Mutations in a nanobody designed against the toxin RelE

The target is the addiction module toxin RelE from the DPANN group: MAYALELTQTARAKIAALQKKNNVAFVAVGKKVNQVLENPYRFKPLKAPLQGLWRVHIDSSFILLYSIDESRKTVVVQNYAHHDEAYR

The starting nanobody, numbered sequentially along its chain, is: QVQLVETGGGLVQAGGSLRLSCAASGSLFSFFFMGWFRQAPGKEREFVATITGNGAKTYYADSVKGRFTISRDNGKNMVYLQMHSLKPEDTAIYYCAATFGAGEPSASGYRYWGQGTQVTVSS

Folding the sequences together gives this model.
């Protein structure tokens, strides 16, 4: 059973900006999102106090943060951010 | 889950025109690379046309260039395939397909698929 995809308002705004201004990064985000949807548990779960979040690297500098809602079979992309800023 | 529903297929004489429509569900439509694929009996599903999420770039199989036009309306969550100068070899089931981000000119690059609509071109 395939996972549905949702984006928070924050993630949508950042990814929409990529689509507009940085197509290379947008394509990279898309490839990783598709990998997450194939198996959302293959990447790294975060530890306290960020339990429930998962991360995947887009390139050397940026990460996607997401959560998995198993009751709805849905991956929720929470944020796209530079790894130095993602955990603030 | 993205749901895709194709309409507009039918029987048409060679040289004729037909417009296929694909309705997509969901609020992420503008991020999706959309495509049309077709499958004739006994053949592999083949690439027809694709369009970027914002509509800025389109790509076509050589066999349909100049005859088919892909377009989209992000306000209505629709993608279209306008077909002109139809030939008997265009006879196939036509599928709408979608993937987040980037698409390829191959079926393996697309995650979501409609059920298809039959196009039959009589000679």
């Amino acid at each position: 059973m395939a996972y549905a995809l949702e984006l928070t308002q924050t993630a949508r705004a950042k990814i929409a900006a990529l689509q507009k201004k940085n197509n290379v990064a947008f394509v990279a985000v898309g490839k990783k999102v598709n990998q997450v949807l194939e198996n959302p548990y293959r990447f790294k779960p975060l530890k306290a106090p960020l339990q429930g979040l998962w991360r995947v690297h887009i390139d050397s500098s940026f990460i996607l943060l997401y959560s998995i809602d198993e009751s709805r079979k849905t991956v929720v992309v929470q944020n796209y951010a530079h790894h130095d800023e993602a955990y603030r | 889950q993205v749901q895709l529903v194709e309409t507009g297929g039918g029987l048409v004489q060679a040289g004729g025109s037909l417009r296929l429509s694909c309705a997509a569900s969901g609020s992420l439509f503008s991020f999706f690379f959309m495509g049309w694929f077709r499958q004739a009996p006994g053949k592999e599903r083949e690439f027809v046309a694709t369009i970027t999420g914002n509509g800025a770039k389109t790509y076509y199989a050589d066999s349909v260039k100049g005859r088919f036009t892909i377009s989209r309306d992000n306000g209505k969550n629709m993608v279209y395939l306008q077909m002109h100068s139809l030939k008997p070899e265009d006879t196939a089931i036509y599928y709408c397909a979608a993937t987040f981000g980037a698409g390829e000119p191959s079926a393996s690059g697309y995650r979501y698929w409609g059920q298809g609509t039959q196009v039959t071109v009589s000679s």

All structures and binding effects described here are computed predictions, not measurements.

Mutant 1 carries S27R, F100Y, A102L and Y112H. In the binder's CDR1, S27 hydrogen-bonds to target R12. In CDR3, F100 packs against target L5, G30 and V33 and makes a backbone hydrogen bond to N34, while A102 rests on target V27 and Y112 grazes Y3 and L37. The mutant is predicted to bind far worse than the starting design, which remains the working design. No reliable pose emerges, so the contacts offer no explanation.

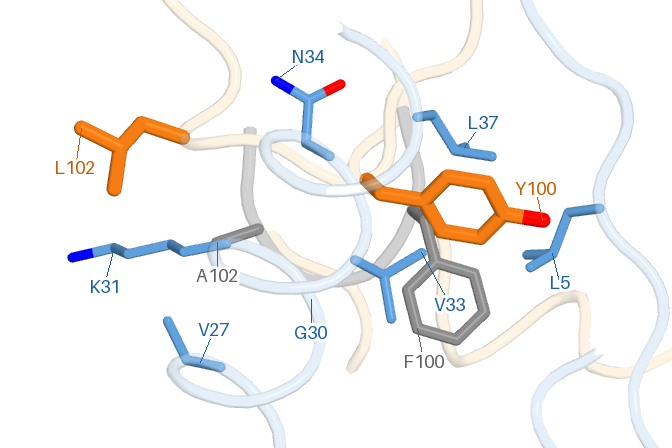
F100Y and A102L near target L5, V27, G30 and V33, with old side chains gray, new ones orange and target residues blue. In every panel, a dashed line is a polar contact in that particular model; only those that persist from model to model count as bonds in the text.

Mutant 2 combines F31H, G53L, F100L and R111L. Binder F31 lies against target L7, R12, I15, A16, Q19 and F26, and F100 spans L5, G30 and V33. G53 of CDR2 brushes target Q19, and R111 leans on L37. One would expect this mutant to bind more weakly than the working design. It docks differently, with H31 on target V27, L100 on F26 and G30, L111 on L7 and R12, and L53 making no stable contact. Losing both phenylalanines may release the original pose.

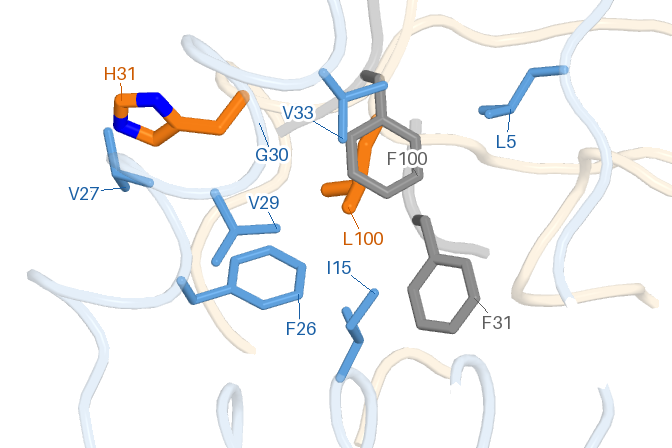
F100L and F31H with target L5, I15, F26, V27 and G30.

Mutant 3 carries S27N, N54G, T99N and G101R. Binder S27 and T99 hydrogen-bond to target R12 and N34, respectively, while N54 lightly touches Q19 and G101 skims F26 and G30. The calculations indicate that the set strongly disfavors complex formation. The pose is uncertain, though arginine may be too large for a position so near the target helix.

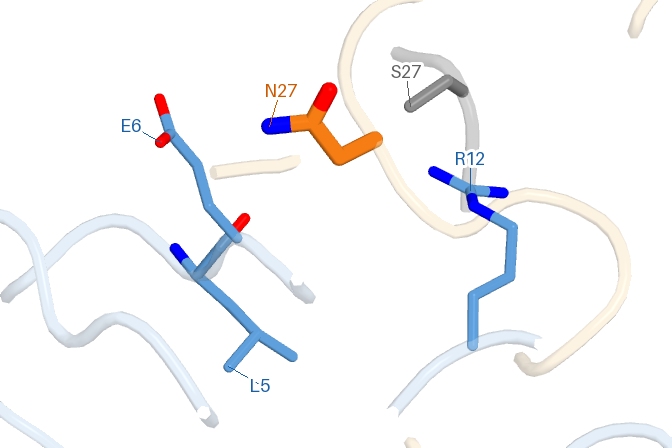
S27N, laid onto the working design's pose, with target L5, E6 and R12.

Mutant 4 carries L28D, N54D and A102G. Binder L28 packs on the target strand at L5 and L7, N54 grazes Q19, and A102 touches V27. Predicted binding holds about steady, and the mutations are not kept. D28 forms a salt bridge with target R12 and binder F100 extends to L7 and I15, but S27 loses its bonds to R12 and G102 leaves V27. Gains and losses plausibly cancel.

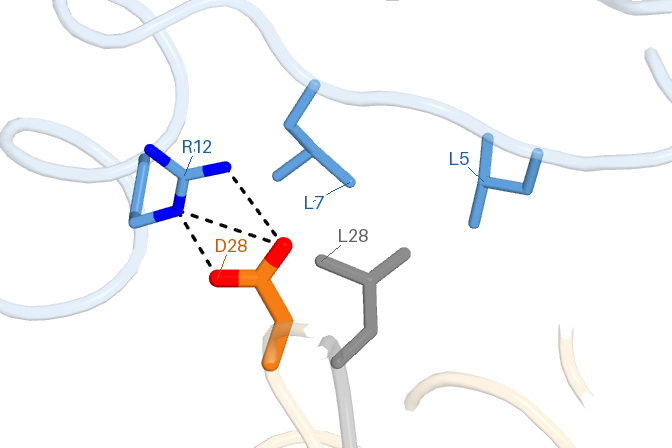
L28D with target L5, L7 and R12.

Mutant 5 combines L28F, F31L, A102G and P105I. Binder L28 and F31 share target L7, with F31 also covering the helix from R12 to Q19, and A102 meets V27. P105 has no lasting contact. Introducing these mutations decreases the predicted affinity. F28 lies on target E6, L7 and R12, and the smaller L31 keeps only A16 and F26. Binder N54 gains a backbone hydrogen bond to Q19, but that may not repay the lost packing and the loss of the bonds between S27 and R12.

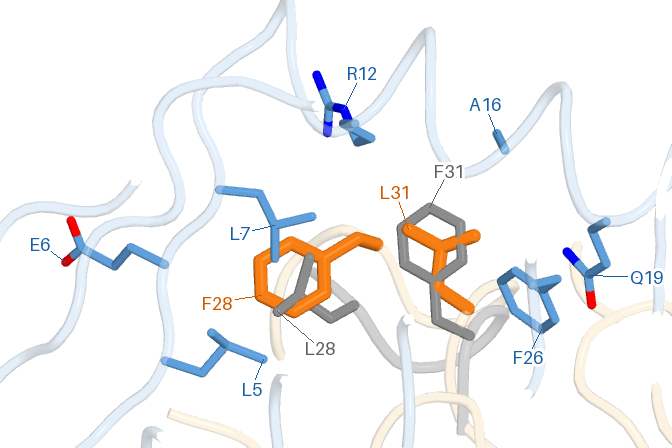
F31L and L28F with target L7, R12, A16 and F26.

Mutant 6 pairs S27D with F100Y, changing the serine bonded to target R12 and the ring that lies across L5, G30 and V33. Its modelled interface binds far worse, with no dependable pose. A tyrosine hydroxyl may be hard to bury in that nonpolar patch, but both mutants with Y100 so far also alter S27.

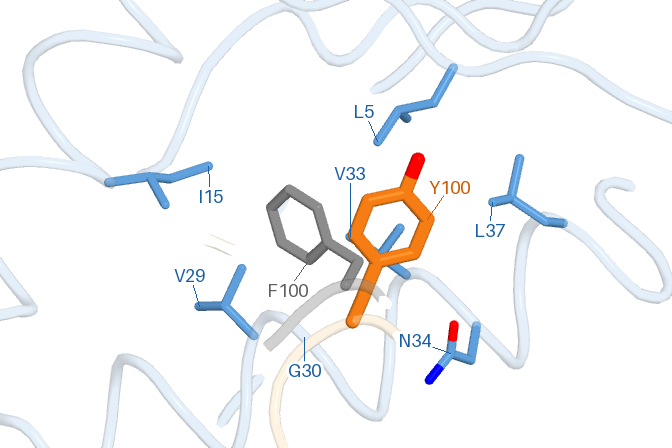
F100Y with target L5, G30, V33 and N34.

Mutant 7 carries L28Y, G101L and Y112P. Binder L28 rests on target L5 and L7, while G101 skims F26 and G30, and Y112 skims Y3 and L37. One would expect much weaker binding than for the working design. The complex cannot be placed with confidence. Leucine could crowd the target helix, or proline could distort the base of CDR3.

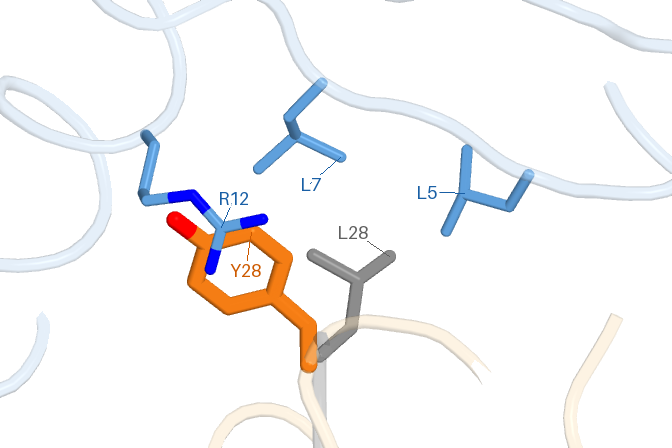
L28Y, laid onto the working design's pose, with target L5, L7 and R12.

Mutant 8 combines S27Y, L28F, F31V and G101T. The CDR1 residues replaced here contact target R12, the strand at L5 and L7, and the surface around A16, while G101 lies near F26 and G30. The calculations indicate that complex formation is strongly disfavored. No clear pose survives, perhaps because so much of the CDR1 contact surface changes at once.

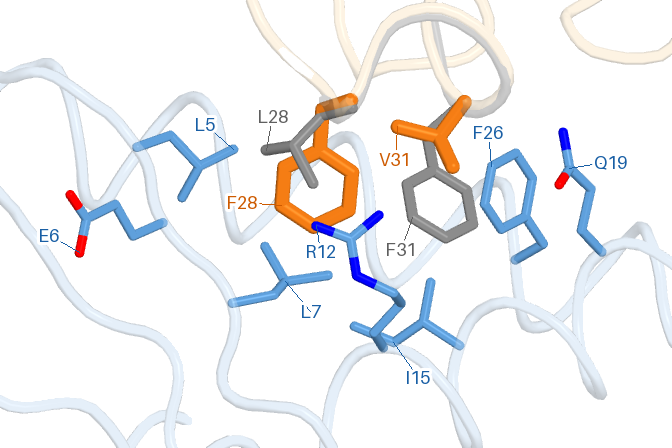
F31V and L28F, laid onto the working design's pose, with target L7, R12, I15 and F26.

Mutant 9 pairs S30D with F32Y. The backbone of binder S30 hydrogen-bonds to target Q19, and F32 makes no steady contact. Predicted binding is essentially unchanged, so the starting design stays in place. D30 retains the Q19 bond and adds a salt bridge to target R12, while binder S27 loses its side-chain bond to that arginine. This looks like an even exchange, and Y32 stays clear of the target.

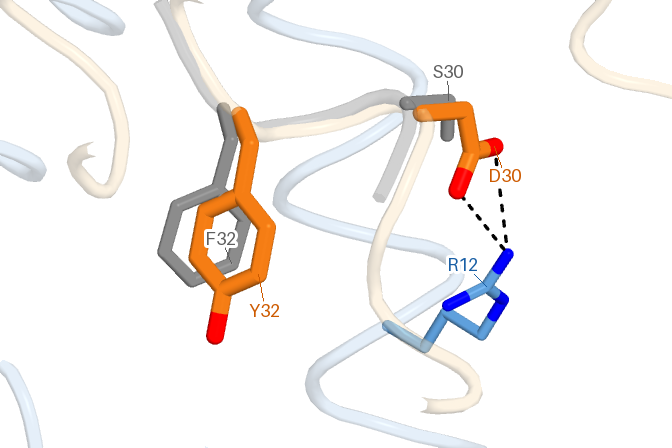
S30D and F32Y with target R12.

Mutant 10 carries S27K, L28P and F31V, at CDR1 positions that engage target R12, L5, L7 and the helix around A16. Introducing them sharply decreases the predicted affinity and leaves no trustworthy pose. Lysine may be repelled by R12, proline may reshape the loop, and valine may be too short to reach F26.

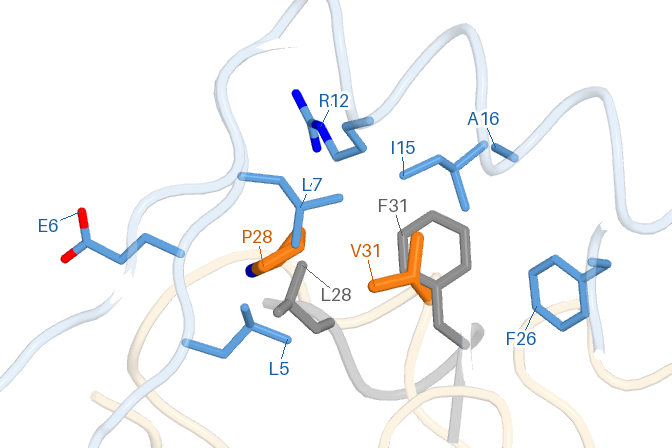
F31V and L28P with target L5, L7, R12 and F26.

Mutant 11 combines S30D, F31L and T99I. Binder S30 and T99 hydrogen-bond to target Q19 and N34, respectively, and F31 fills the surface between L7 and F26. The modelled interface binds better, and this mutant becomes the working design. D30 pairs with target R12, again displacing the S27 side-chain bond, and I99 packs on N34. L31 touches only A16 and F26, while binder N54 packs on Q19 and bonds to it through the backbone, as in mutant 5. The smaller leucine may let CDR2 approach Q19. However, S30D and F31L have each appeared without a gain and T99I is not tested alone, so the credit belongs to the combination.

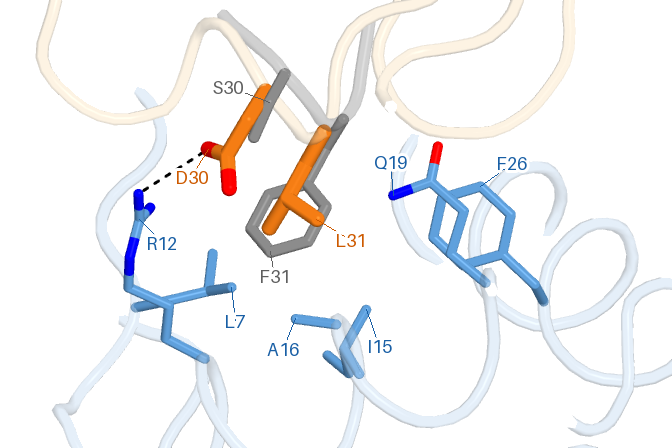
F31L and S30D with target R12, A16, Q19 and F26.

Mutant 12 pairs T52A with F100V. Binder T52 only brushes target Q19, whereas F100 now covers L5, L7, G30 and V33. One would expect the mutant to bind far more weakly than the working design. Its pose is unresolved. Valine probably cannot span strand and helix as the ring does, although T52A may contribute.

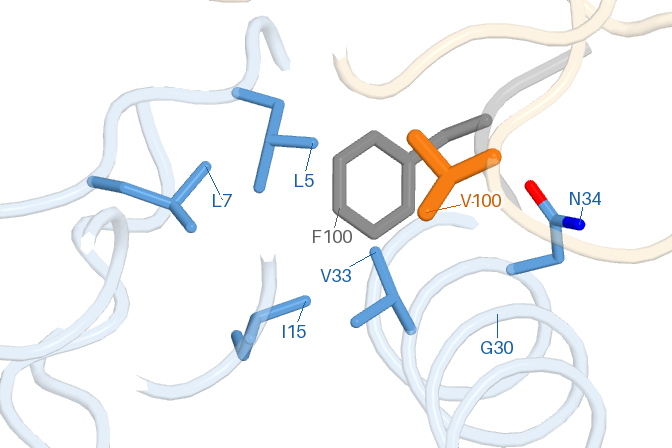
F100V with target L5, L7, G30 and V33.

Mutant 13 carries D30R, G101F and R111M. Binder D30 is salt-bridged to target R12, G101 lies near F26 and G30, and R111 packs on L37. The calculations indicate that these mutations strongly disfavor the complex, and they yield no convincing pose. Charge reversal beside R12 and added bulk at position 101 are both plausible causes.

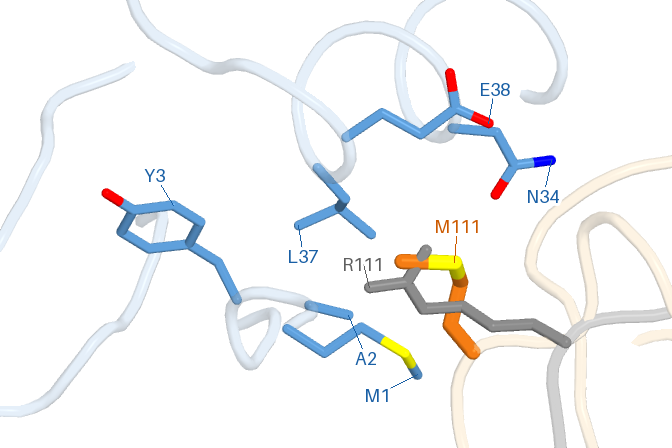
R111M with target Y3, N34, L37 and E38.

Mutant 14 pairs L28D with A102G. Binder L28 now packs on target L5, L7 and R12, and A102 sits on V27. Predicted binding improves, and both mutations join the working design. D28 gives up the strand contacts for a salt bridge to R12, and G102 only grazes V27. The arginine can engage more than one carboxylate, so D28 and D30 may hold it together. The same pair was neutral in mutant 4, which also carried N54D and lacked the mutations from mutant 11.

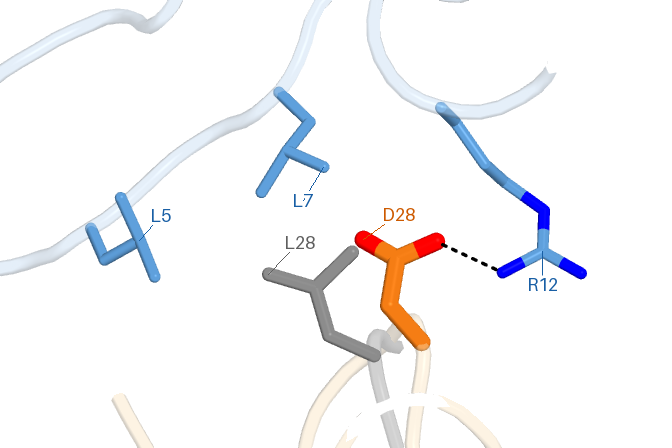
L28D with target L5, L7 and R12.

Mutant 15 combines D30W, L31Y and G53Q. Binder D30 pairs with target R12, L31 packs on A16 and F26, and the G53 backbone now hydrogen-bonds to Q19. The modelled interface binds far worse and has no settled pose. Removing a salt-bridging acid while enlarging all three residues around Q19 probably spoils the fit.

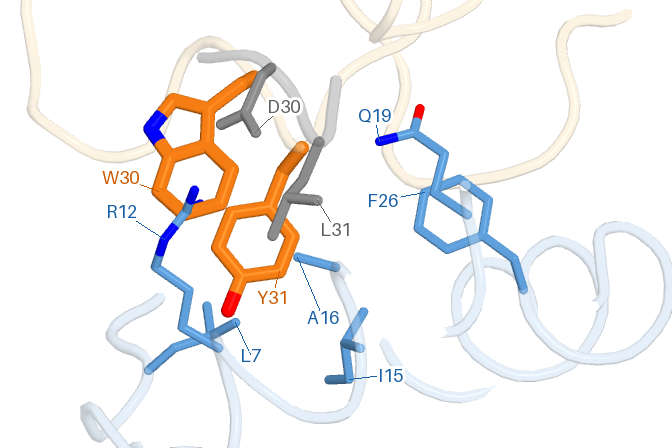
L31Y and D30W, laid onto the working design's pose, with target R12, A16, Q19 and F26.

Mutant 16 carries L31F, N54D and G109A. Binder L31 contacts target A16 and F26, N54 packs on Q19 and bonds to it, and G109 makes no steady contact. One would expect this mutant to bind much more weakly than the working design. F31 recovers its broad footprint, yet binder G53 and D54 both lack their bonds to target Q19, and R111 loses a hydrogen bond to the Y3 backbone. The larger ring may hold CDR2 away from the target.

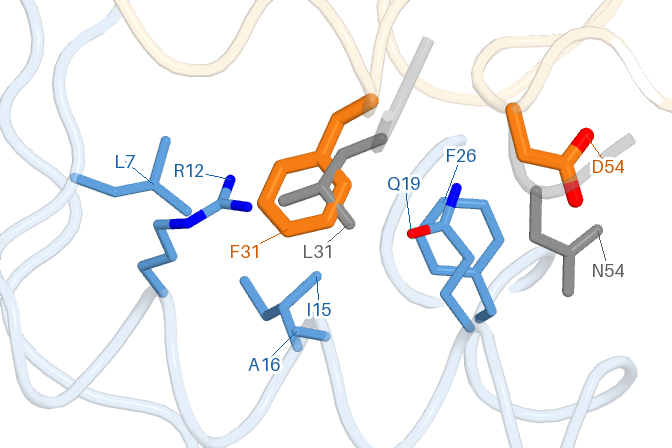
L31F and N54D with target I15, A16, Q19 and F26.

Mutant 17 combines D30R, F33L, F100Y and R111F. Binder D30 pairs with target R12, F33 grazes F26, F100 bridges strand and helix, and R111 contacts Y3 and L37. The calculations indicate that complex formation is heavily disfavored, with no credible pose. D30R and F100Y have each appeared in strongly weakened mutants before, and their effects cannot be separated here.

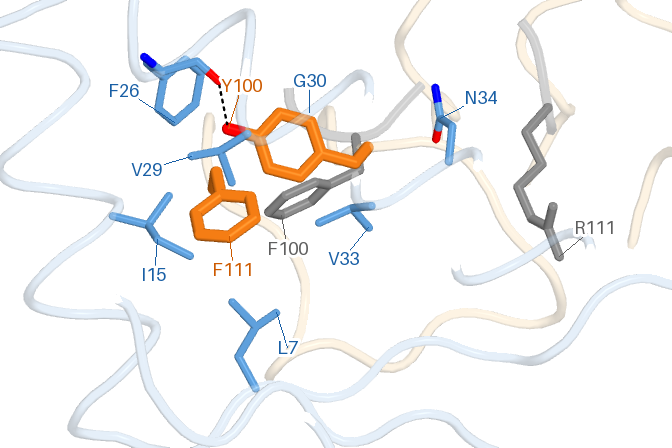
F100Y and R111F with target L7, G30, V33 and N34.

Mutant 18 carries L31F, G101S, G102S and R111Y. Binder L31 rests on target A16 and F26, the glycines skim F26, V27 and G30, and R111 touches Y3 and L37. Predicted binding weakens. S101 packs on target F26, and Y111 packs on A2 and L37 and bonds to the target backbone. F31 again spreads widely while binder G53 and N54 lose their bonds to Q19. Because N54 is retained here, the shared L31F is the likeliest cause of that loss in both this mutant and mutant 16.

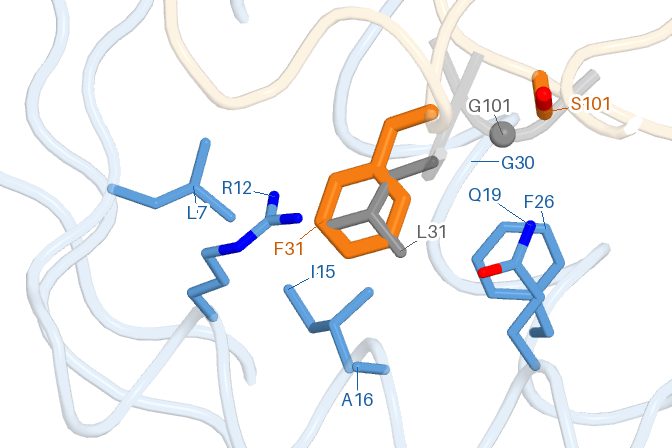
L31F and G101S with target A16, Q19, F26 and G30.

Mutant 19 combines F33A, N54D, S106R and G109E. Binder F33 lightly touches target F26, N54 engages Q19, and S106 and G109 make no stable contact. Introducing these mutations increases the predicted affinity, and all are kept. D54 preserves the packing and backbone bond to Q19, while A33, R106 and E109 have no steady target contact. The contacts do not explain the gain.

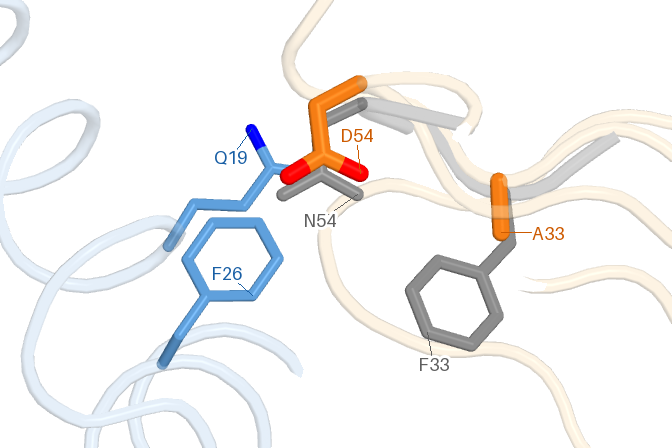
N54D and F33A with target Q19 and F26.

Mutant 19 is the best design overall, with a confidently modelled interface and far better predicted binding than the start. It carries L28D, S30D, F31L, F33A, N54D, T99I, A102G, S106R and G109E.

Its sequence is: QVQLVETGGGLVQAGGSLRLSCAASGSDFDLFAMGWFRQAPGKEREFVATITGDGAKTYYADSVKGRFTISRDNGKNMVYLQMHSLKPEDTAIYYCAAIFGGGEPRASEYRYWGQGTQVTVSS

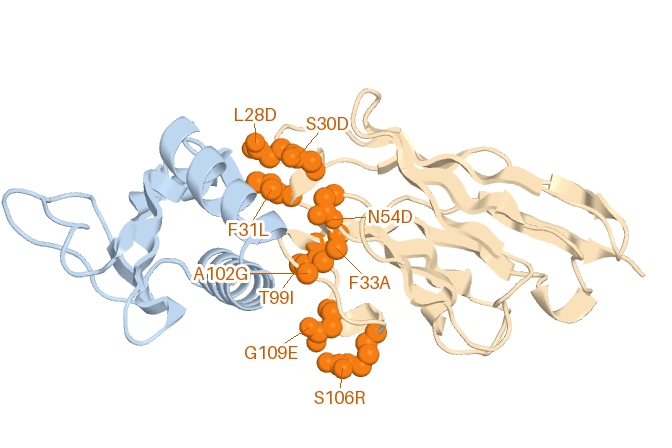
The final complex, with the target pale blue, the binder pale orange and side chains that differ from the start as orange spheres.

The predictions favor aspartates at binder positions 28 and 30 to pair with target R12. They favor leucine at 31 against A16 and F26, apparently leaving room for the backbone at binder 53 and 54 to bond to Q19. In CDR3 they favor phenylalanine at 100 across target L5, L7, G30 and V33, with isoleucine at 99 on N34, glycines at 101 and 102, and arginine at 111 against Y3 and L37. They disfavor positive charge near R12, bulk at 101, and a return to an aromatic residue at 31 once the Q19 bonds have formed. Every mutant replacing binder S27 or F100 also fares worse. Because all mutations are tested in groups, these preferences for single positions remain inferences.